# Mutating a nanobody against a BrnT family toxin

Target, a BrnT family toxin: MLDGQGFVWDSDKASRNASQHGVSFEQAREAFLDPLARYEDASPQEEARQACIGLTIEYRLLYVVHVIREGDVLRLISARLAEPAERRRYEND

Starting nanobody, numbered sequentially rather than by an antibody scheme: EVQLVESGGGVVQPGGSLRLSCAASGFTSSLDVMYWYRQAAGIERELIASILGSSVKYYVDSVKGRFTISRDNSENTMYLQMNSLRAEDTGLYYCASERVGAPRVGALGNFYWGQGTLVTVSS

The two are predicted to dock like this:
């Protein structure tokens, strides 16, 4: 049961993500606390995915791909620093 | 729909403590991010603390170490323990919530807000 945490992820994906992007999935959870976070569709094909564009506690703006699972659990897929276009979407009304 | 009701505000001297509560009802979820905001006279509402689940927490620098946010998901209630209160902490304290993944439309689009509870710190 993951009620107190609300997040799950594949440990191999988390390790690859940290190596490739310099962002841990533990840190990525912080983006979801940002009251100004933006959510957009990130579904490439067969899976309904969303992206969260949000600031971490240390003010890193992240792009966090995730899926909301049954039981109110977030599965983290990937996390990286936001690109300029994504930052503009975050800053734009 | 989520409804939020704050309580616990009052008058206290500098150095004192208060505990605010925010009771949530309606369709609630552990994926609701919950927030405390405060608004002093003549100032825009400012974020103070956030919590997702029971363990992912954020505090602004001005309250860090003095305020503690917590959440009891079994009772759908969020708390703010405020210690070492200062005159600058005076204001209306609001709880707010937003479902993770909800599309944002303009500022604070899908937020639910409580009515606010007044905290007055005066000597």
């Amino acid at each position: 049961m993951l009620d107190g945490q609300g997040f799950v992820w594949d440990s191999d994906k988390a390790s690859r993500n940290a190596s490739q992007h310099g962002v841990s999935f533990e840190q990525a959870r912080e983006a979801f606390l940002d009251p100004l976070a933006r959510y957009e569709d990130a579904s490439p094909q067969e899976e309904a995915r969303q992206a969260c564009i949000g600031l971490t506690i240390e003010y890193r703006l992240l792009y966090v791909v995730h899926v909301i699972r049954e039981g109110d659990v977030l599965r983290l897929i990937s996390a990286r620093l936001a690109e300029p276009a994504e930052r503009r979407r975050y800053e734009n009304d | 729909e989520v409804q939020l009701v704050e309580s616990g505000g009052g008058v206290v001297q500098p150095g004192g403590s208060l505990r605010l509560s925010c009771a949530a009802s309606g369709f609630t979820s552990s994926l609701d991010v919950m927030y405390w905001y405060r608004q002093a006279a003549g100032i825009e509402r400012e974020l103070i603390a956030s919590i997702l689940g029971s363990s992912v927490k954020y505090y602004v620098d001005s309250v860090k170490g003095r305020f503690t946010i917590s959440r009891d998901n079994s009772e759908n209630t969020m708390y703010l323990q405020m210690n070492s209160l200062r005159a600058e902490d005076t204001g209306l304290y609001y709880c707010a919530s937003e479902r993770v993944g909800a599309p944002r439309v303009g500022a604070l689009g899908n937020f639910y807000w409580g009515q606010g509870t007044l905290v007055t710190v005066s000597s």

All structures and changes in binding described here were predicted by computer, not measured in the lab.

Mutant 1. Arg104 to Leu changed a CDR3 residue of the starting nanobody, which served as the reference, meaning the best design so far. The arginine had hydrogen-bonded to the backbone of target Leu36. The modelled interaction got weaker, and the mutant could not be placed reliably on the toxin. A leucine side chain cannot donate a hydrogen bond, so losing that link was the likely cost.

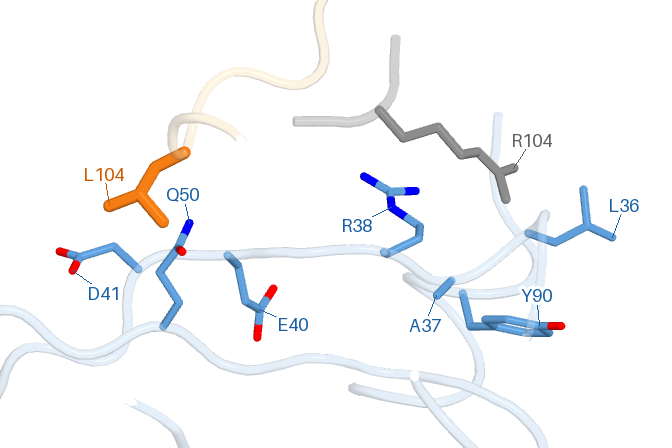
Arg104 to Leu overlaid on the reference pose, with the old side chain gray, the new one orange and target residues, including Leu36 and Tyr90, blue. The close-ups each come from a single predicted structure, whose polar contacts are dashed; the text counts only contacts that most of the models share.

Mutant 2. Leu31 to Trp enlarged a CDR1 side chain that lay against target Ile68, Asp72 and Leu74. This mutant ranked lower than the reference and had no well-defined binding position. The rigid indole ring may have been too bulky for a patch that accommodated leucine.

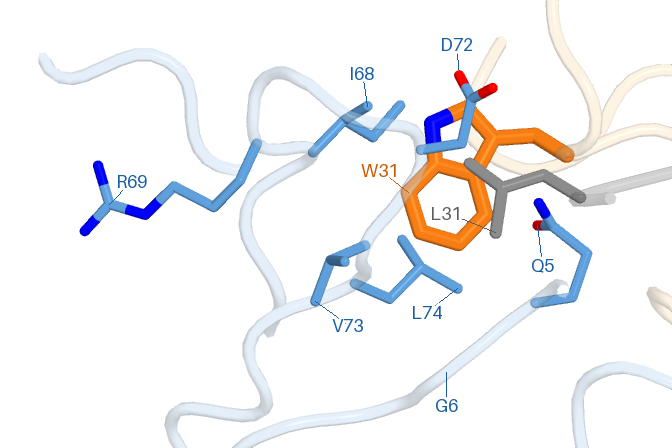
Leu31 to Trp beside target Ile68, Asp72 and Leu74.

Mutant 3. Asp32 to Asn in CDR1 was paired with Leu52 to Pro in CDR2. Asp32 had no consistent partner on the toxin, whereas Leu52 rested on target Phe7. The pair was predicted to weaken binding greatly, and the arrangement of the complex became uncertain. Proline could have removed a hydrophobic contact and strained the loop, although neither mutation was tested alone.

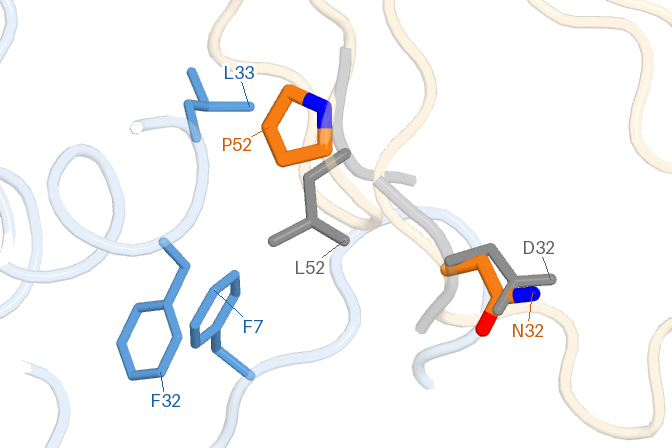
Leu52 to Pro and Asp32 to Asn, overlaid near target Phe7, Phe32 and Leu33.

Mutant 4. Arg104 to Trp returned to the CDR3 arginine that bonded to the backbone of target Leu36. The mutant ranked lower, with no dependable placement. Tryptophan is large and has one hydrogen-bond donor, but it probably could not reproduce the flexible reach and charged tip of arginine.

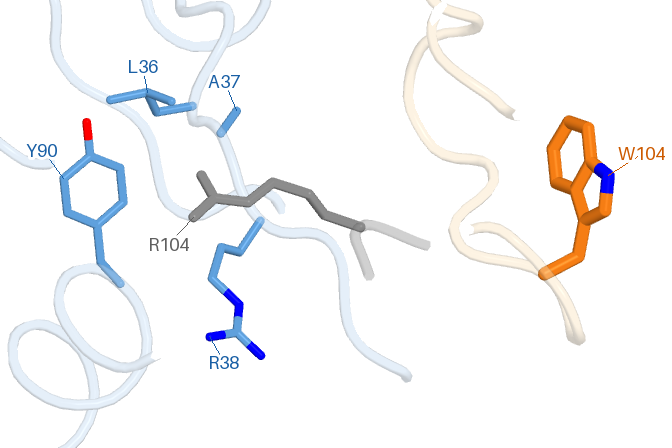
Arg104 to Trp, overlaid near target Leu36, Ala37, Arg38 and Tyr90.

Mutant 5. Phe111 to Leu removed a CDR3 aromatic ring that sat against target Pro35. The modelled interaction became much weaker, and the leucine's contacts could not be established. Aromatic faces pack favorably against proline rings, which suggests that hydrophobicity alone was not enough here.

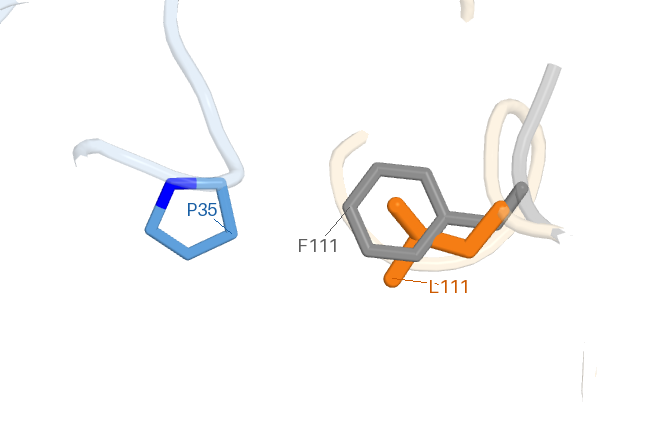
Phe111 to Leu, overlaid next to target Pro35.

Mutant 6. Ser30 to His and Val33 to Lys were made together in CDR1. Ser30 had only grazed target Asp72, while Val33 made a nonpolar contact with target Leu33. The double mutant ranked far lower and gave no trustworthy model of the complex. Placing a charged lysine against a leucine was a plausible cause, but the histidine may have contributed.

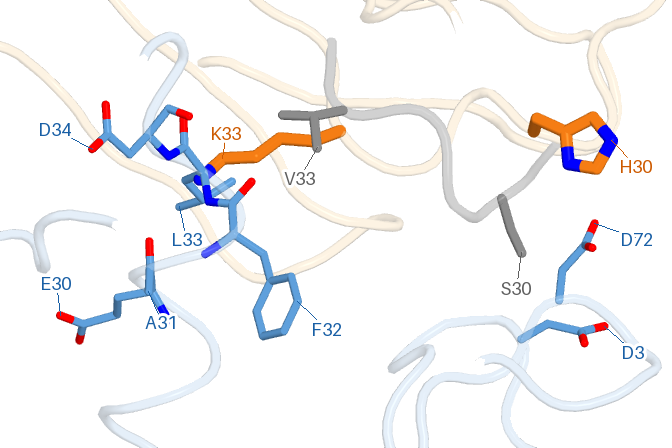
Val33 to Lys and Ser30 to His, overlaid with target Phe32, Leu33, Asp34 and Asp72.

Mutant 7. Ser50 to Phe put a large ring in CDR2, where the small serine had fitted against target Leu33. Predicted binding weakened sharply, and no clear binding geometry emerged. Although phenylalanine is chemically a good partner for leucine, there was probably too little room for it.

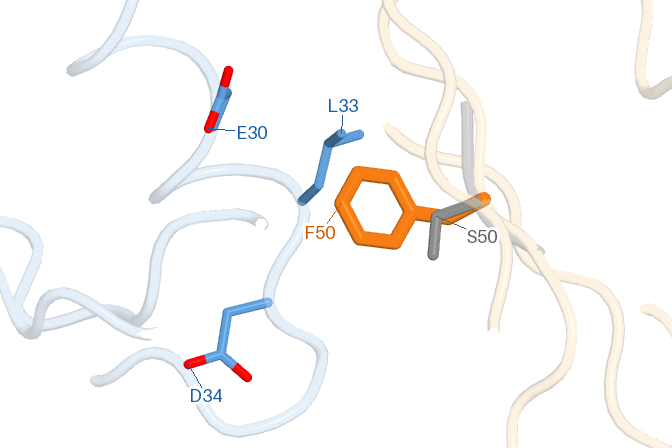
Ser50 to Phe, overlaid near target Glu30, Leu33 and Asp34.

Mutant 8. Ser50 to Leu presented target Leu33 with an aliphatic side chain at the same position. This mutant also ranked far below the reference, with its placement unresolved. Two differently shaped hydrophobic residues had now fared alike, pointing to a size limit or a need for the serine hydroxyl.

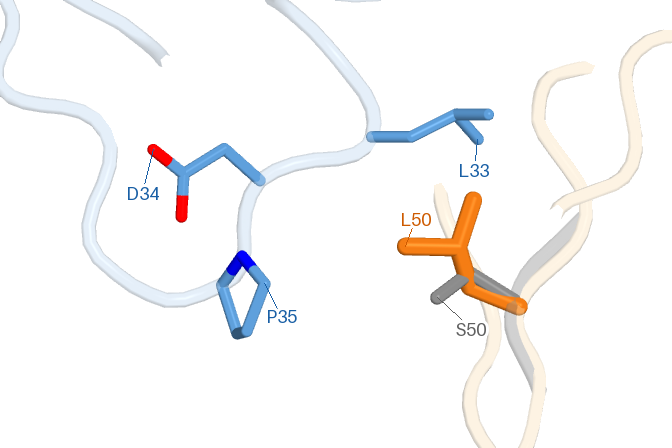
Ser50 to Leu, overlaid near target Leu33, Asp34 and Pro35.

Mutant 9. Tyr35 to Trp exchanged one aromatic residue for another at a CDR1 position that leaned on target Pro35. The modelled interaction got far weaker, and the nanobody had no settled orientation. The site may depend on tyrosine's particular shape and hydroxyl, neither of which tryptophan preserves.

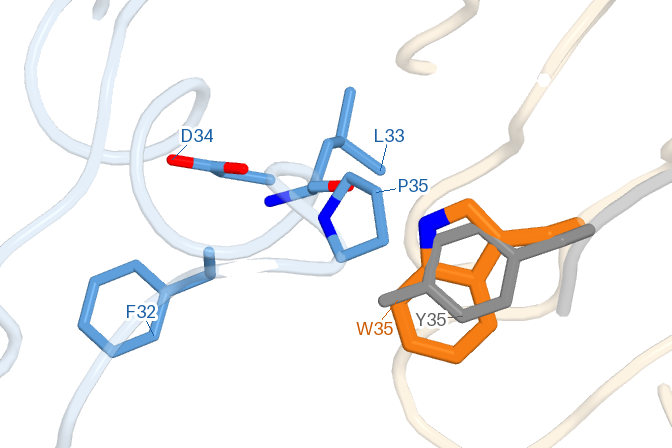
Tyr35 to Trp, overlaid along target Phe32 through Pro35.

Mutant 10. Gly53 to Leu added a side chain at a CDR2 position with no lasting target contact. The mutation was predicted to weaken binding severely and left the complex poorly defined. Contacts did not explain this result, though the loop may need a backbone conformation that glycine adopts more easily than other residues.

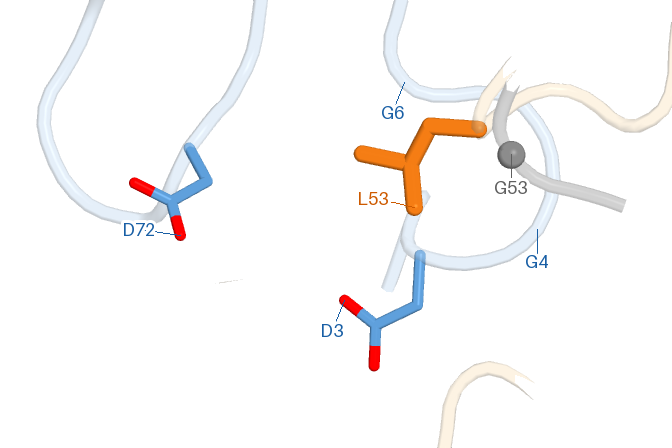
Gly53 to Leu, overlaid near target Asp3, Gly4, Gly6 and Asp72.

Mutant 11. Gly101 to Ser altered a CDR3 residue that formed a backbone hydrogen bond with target Gln50. The mutant ranked much lower and could not be positioned with confidence. Serine can in principle make the same backbone bond, so crowding or a change in loop shape seemed the likelier explanation.

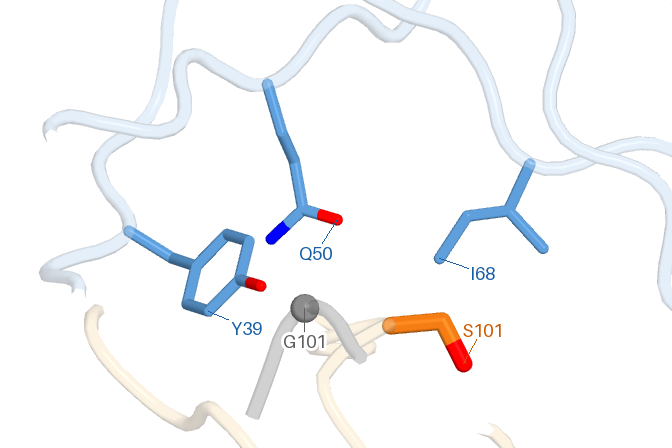
Gly101 to Ser, overlaid near target Tyr39, Gln50 and Ile68.

Mutant 12. Tyr58 to Gln replaced the CDR2 ring that lay against target Ile57. The modelled interaction weakened greatly, leaving no reliable view of the new contacts. A flexible, polar glutamine presumably offered the isoleucine a poorer packing surface. The starting nanobody remained the reference.

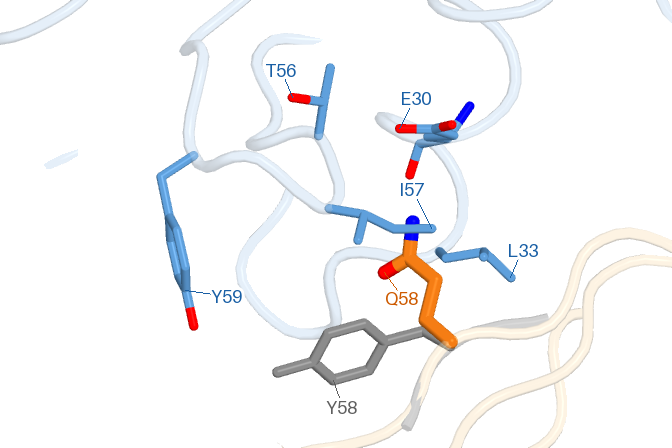
Tyr58 to Gln, overlaid near target Leu33, Ile57 and Tyr59.

Mutant 13. Glu98 to Arg and Val100 to Phe were combined in CDR3. Glu98 had only brushed target Pro35, and Val100 had sat among target Phe32, Tyr39 and Leu74. The modelled interaction became much stronger, and both mutations were carried forward in a new reference. Arg98 hydrogen-bonded to the backbone of target Pro35 and Ala37, while Phe100 kept valine's partners and also reached target Ile68. Elsewhere, nanobody Tyr35 and Arg104 gained hydrogen bonds to the backbone of target Leu33 and Tyr90, respectively. Arginine can donate to backbone carbonyls, as glutamate cannot, and phenylalanine probably filled the hydrophobic patch better, but the gain could not be assigned to either alone.

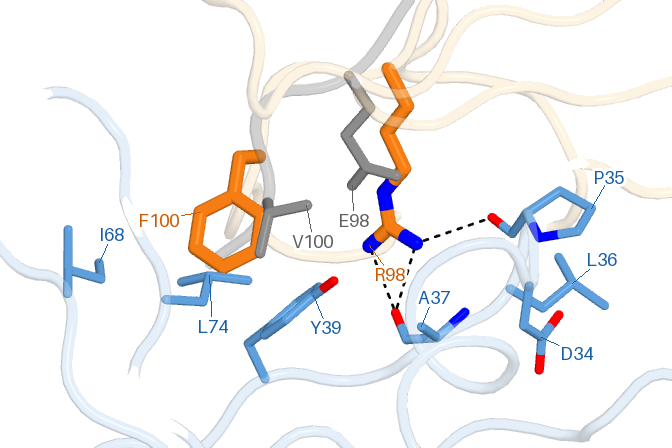
Val100 to Phe and Glu98 to Arg with target Pro35, Ala37, Tyr39, Ile68 and Leu74.

Mutant 14. Ser50 to Val and Ser55 to Ala removed two hydroxyls from CDR2. In the new reference, Ser50 lightly touched target Leu33, and Ser55 skimmed target Gly4, Gln5 and Arg29. The mutant ranked lower. Val50 packed against target Leu33, but nanobody Val33 lost its contact with that residue, and Ala55 only just reached target Asp3. The larger residue at position 50 may have displaced a useful neighbor, although an effect of the alanine could not be excluded.

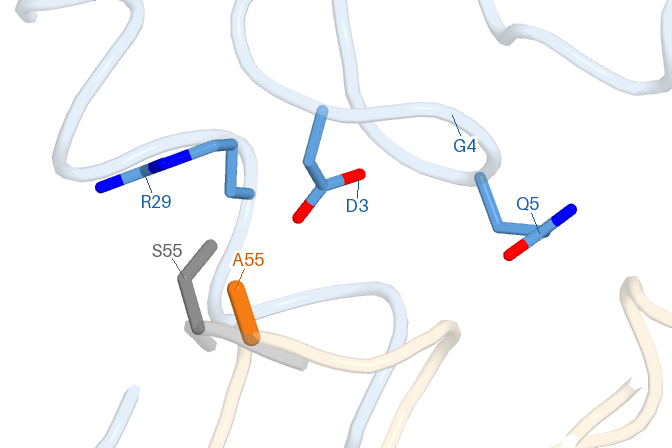
Ser55 to Ala with target Asp3, Gly4, Gln5 and Arg29.

Mutant 15. Ser55 to Gly in CDR2 accompanied Arg104 to Tyr in CDR3. Ser55 made only glancing contacts, but Arg104 now bonded to the backbone of target Leu36 and Tyr90 and lay against target Leu36 and Asp93. Predicted binding fell steeply, and no convincing complex was obtained. Losing the arginine was the likely problem, given its earlier single replacements, though glycine might also have loosened CDR2.

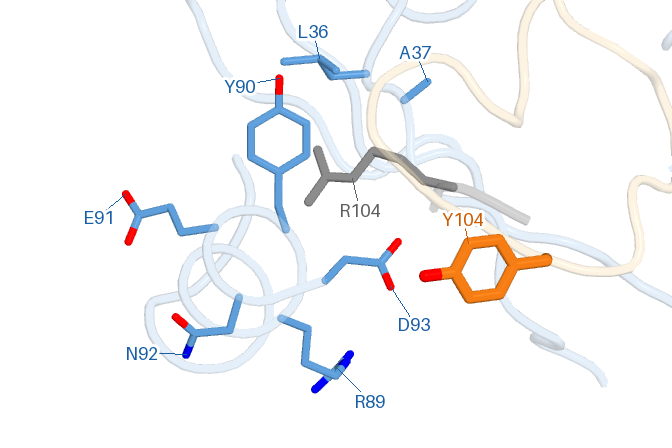
Arg104 to Tyr, overlaid near target Leu36, Tyr90 and Asp93.

Mutant 16. Lys57 to Ile removed a charge from a CDR2 position in marginal contact with the target's Leu33 and Ile57. The mutation was predicted to strengthen binding and joined Arg98 and Phe100 in the reference. The new side chain touched the same residues just as lightly, so contacts did not account for the gain. A beta-branched residue may have steadied the local backbone, or an uncharged one may have better suited these nonpolar neighbors.

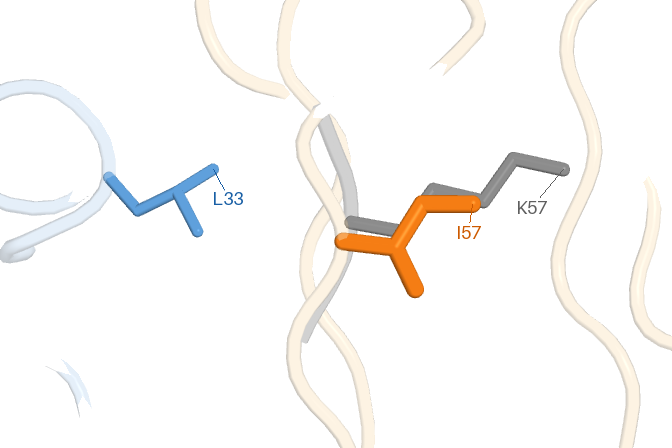
Nanobody Lys57 to Ile beside target Leu33.

Mutant 17. Leu52 to Thr shortened a CDR2 side chain that nestled against target Phe7 and Phe32. The mutant ranked far below the updated reference, and its binding position was uncertain. Threonine, like proline before it, probably lacked the nonpolar reach to meet those rings.

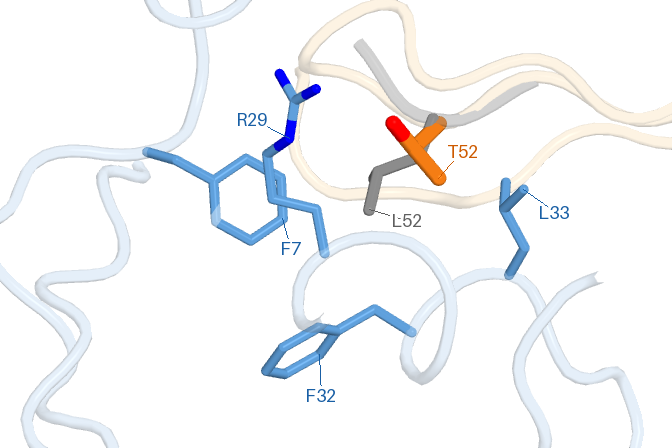
Leu52 to Thr, overlaid near target Phe7, Arg29, Phe32 and Leu33.

Mutant 18. Arg98 to Ile replaced the CDR3 side chain that, in this reference, hydrogen-bonded to the backbone of target Asp34, Pro35 and Ala37. The modelled interaction got much weaker. Ile98 rested on target Pro35 without those bonds, and nanobody Leu31 picked up a contact with target Gly6. Because Phe100 was still present, the comparison showed that arginine mattered in its own right, most likely through its hydrogen bonds.

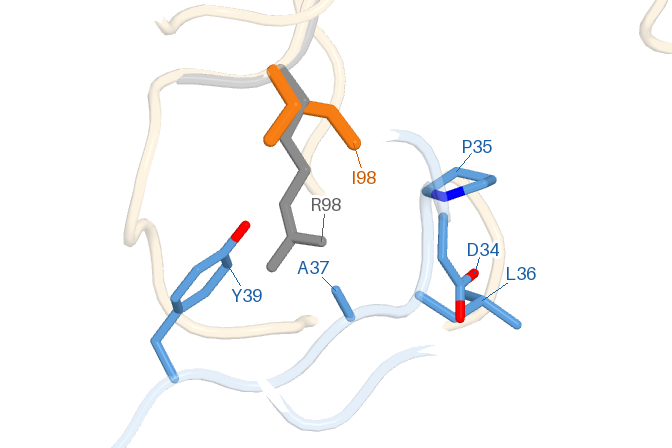
Arg98 to Ile with target Asp34, Pro35, Ala37 and Tyr39.

Mutant 19. Tyr35 to Asn shrank the CDR1 residue that both lay on target Pro35 and bonded to the backbone of target Leu33. This was predicted to weaken binding greatly. Asn35 made no persistent target contact, the nanobody shifted, and its Arg98 came to rest against target Tyr39. Asparagine can form hydrogen bonds, but it was apparently too short for this one and had no ring to offer the proline.

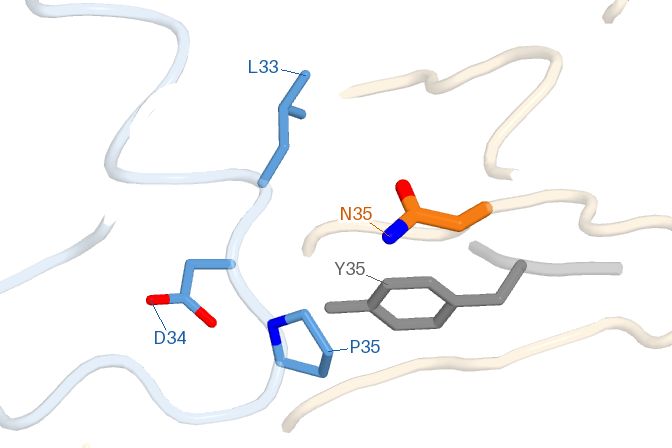
Tyr35 to Asn with target Leu33, Asp34 and Pro35.

The best design overall was mutant 16, carrying Lys57 to Ile, Glu98 to Arg and Val100 to Phe. It ranked far higher than the starting nanobody, and its interface was predicted with moderate confidence.

Final nanobody: EVQLVESGGGVVQPGGSLRLSCAASGFTSSLDVMYWYRQAAGIERELIASILGSSVIYYVDSVKGRFTISRDNSENTMYLQMNSLRAEDTGLYYCASRRFGAPRVGALGNFYWGQGTLVTVSS

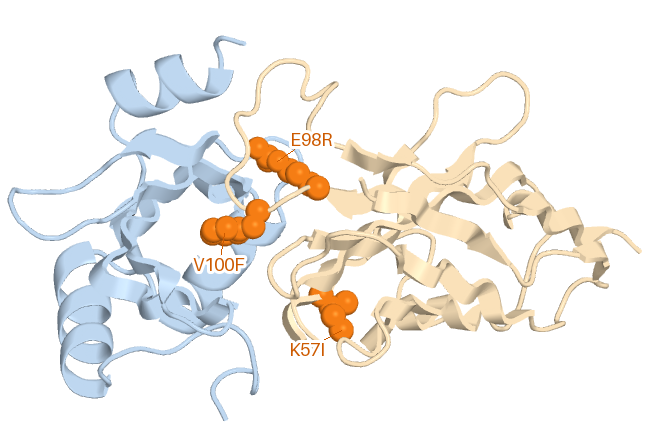
The final complex, with the target pale blue, the nanobody pale orange and the mutated side chains as orange spheres.

Against this toxin, the predictions favor a binder that hydrogen-bonds to the target backbone from Leu33 to Ala37 and covers the hydrophobic side chains nearby. On the nanobody, Tyr35, Arg98 and Arg104 supply those bonds, with Arg104 also reaching the backbone of target Tyr90 and forming a salt bridge with target Asp93. For packing, they favor the rings of Tyr35 and Phe111 on target Pro35, Tyr58 on target Ile57, Leu52 on target Phe7 and Phe32, and Leu31 on target Leu74. Phe100 appears to suit the patch formed by target Phe32, Tyr39, Ile68 and Leu74, although its benefit was never isolated, and isoleucine is preferred to lysine at nanobody position 57.

The predictions argue against trading either arginine for a hydrophobic residue, removing the contacting rings, shortening Leu52, or putting tryptophan at nanobody position 31 or 35. They also favor keeping the nanobody's Ser50, Gly53 and Gly101 small and, less certainly, keeping its Val33 uncharged.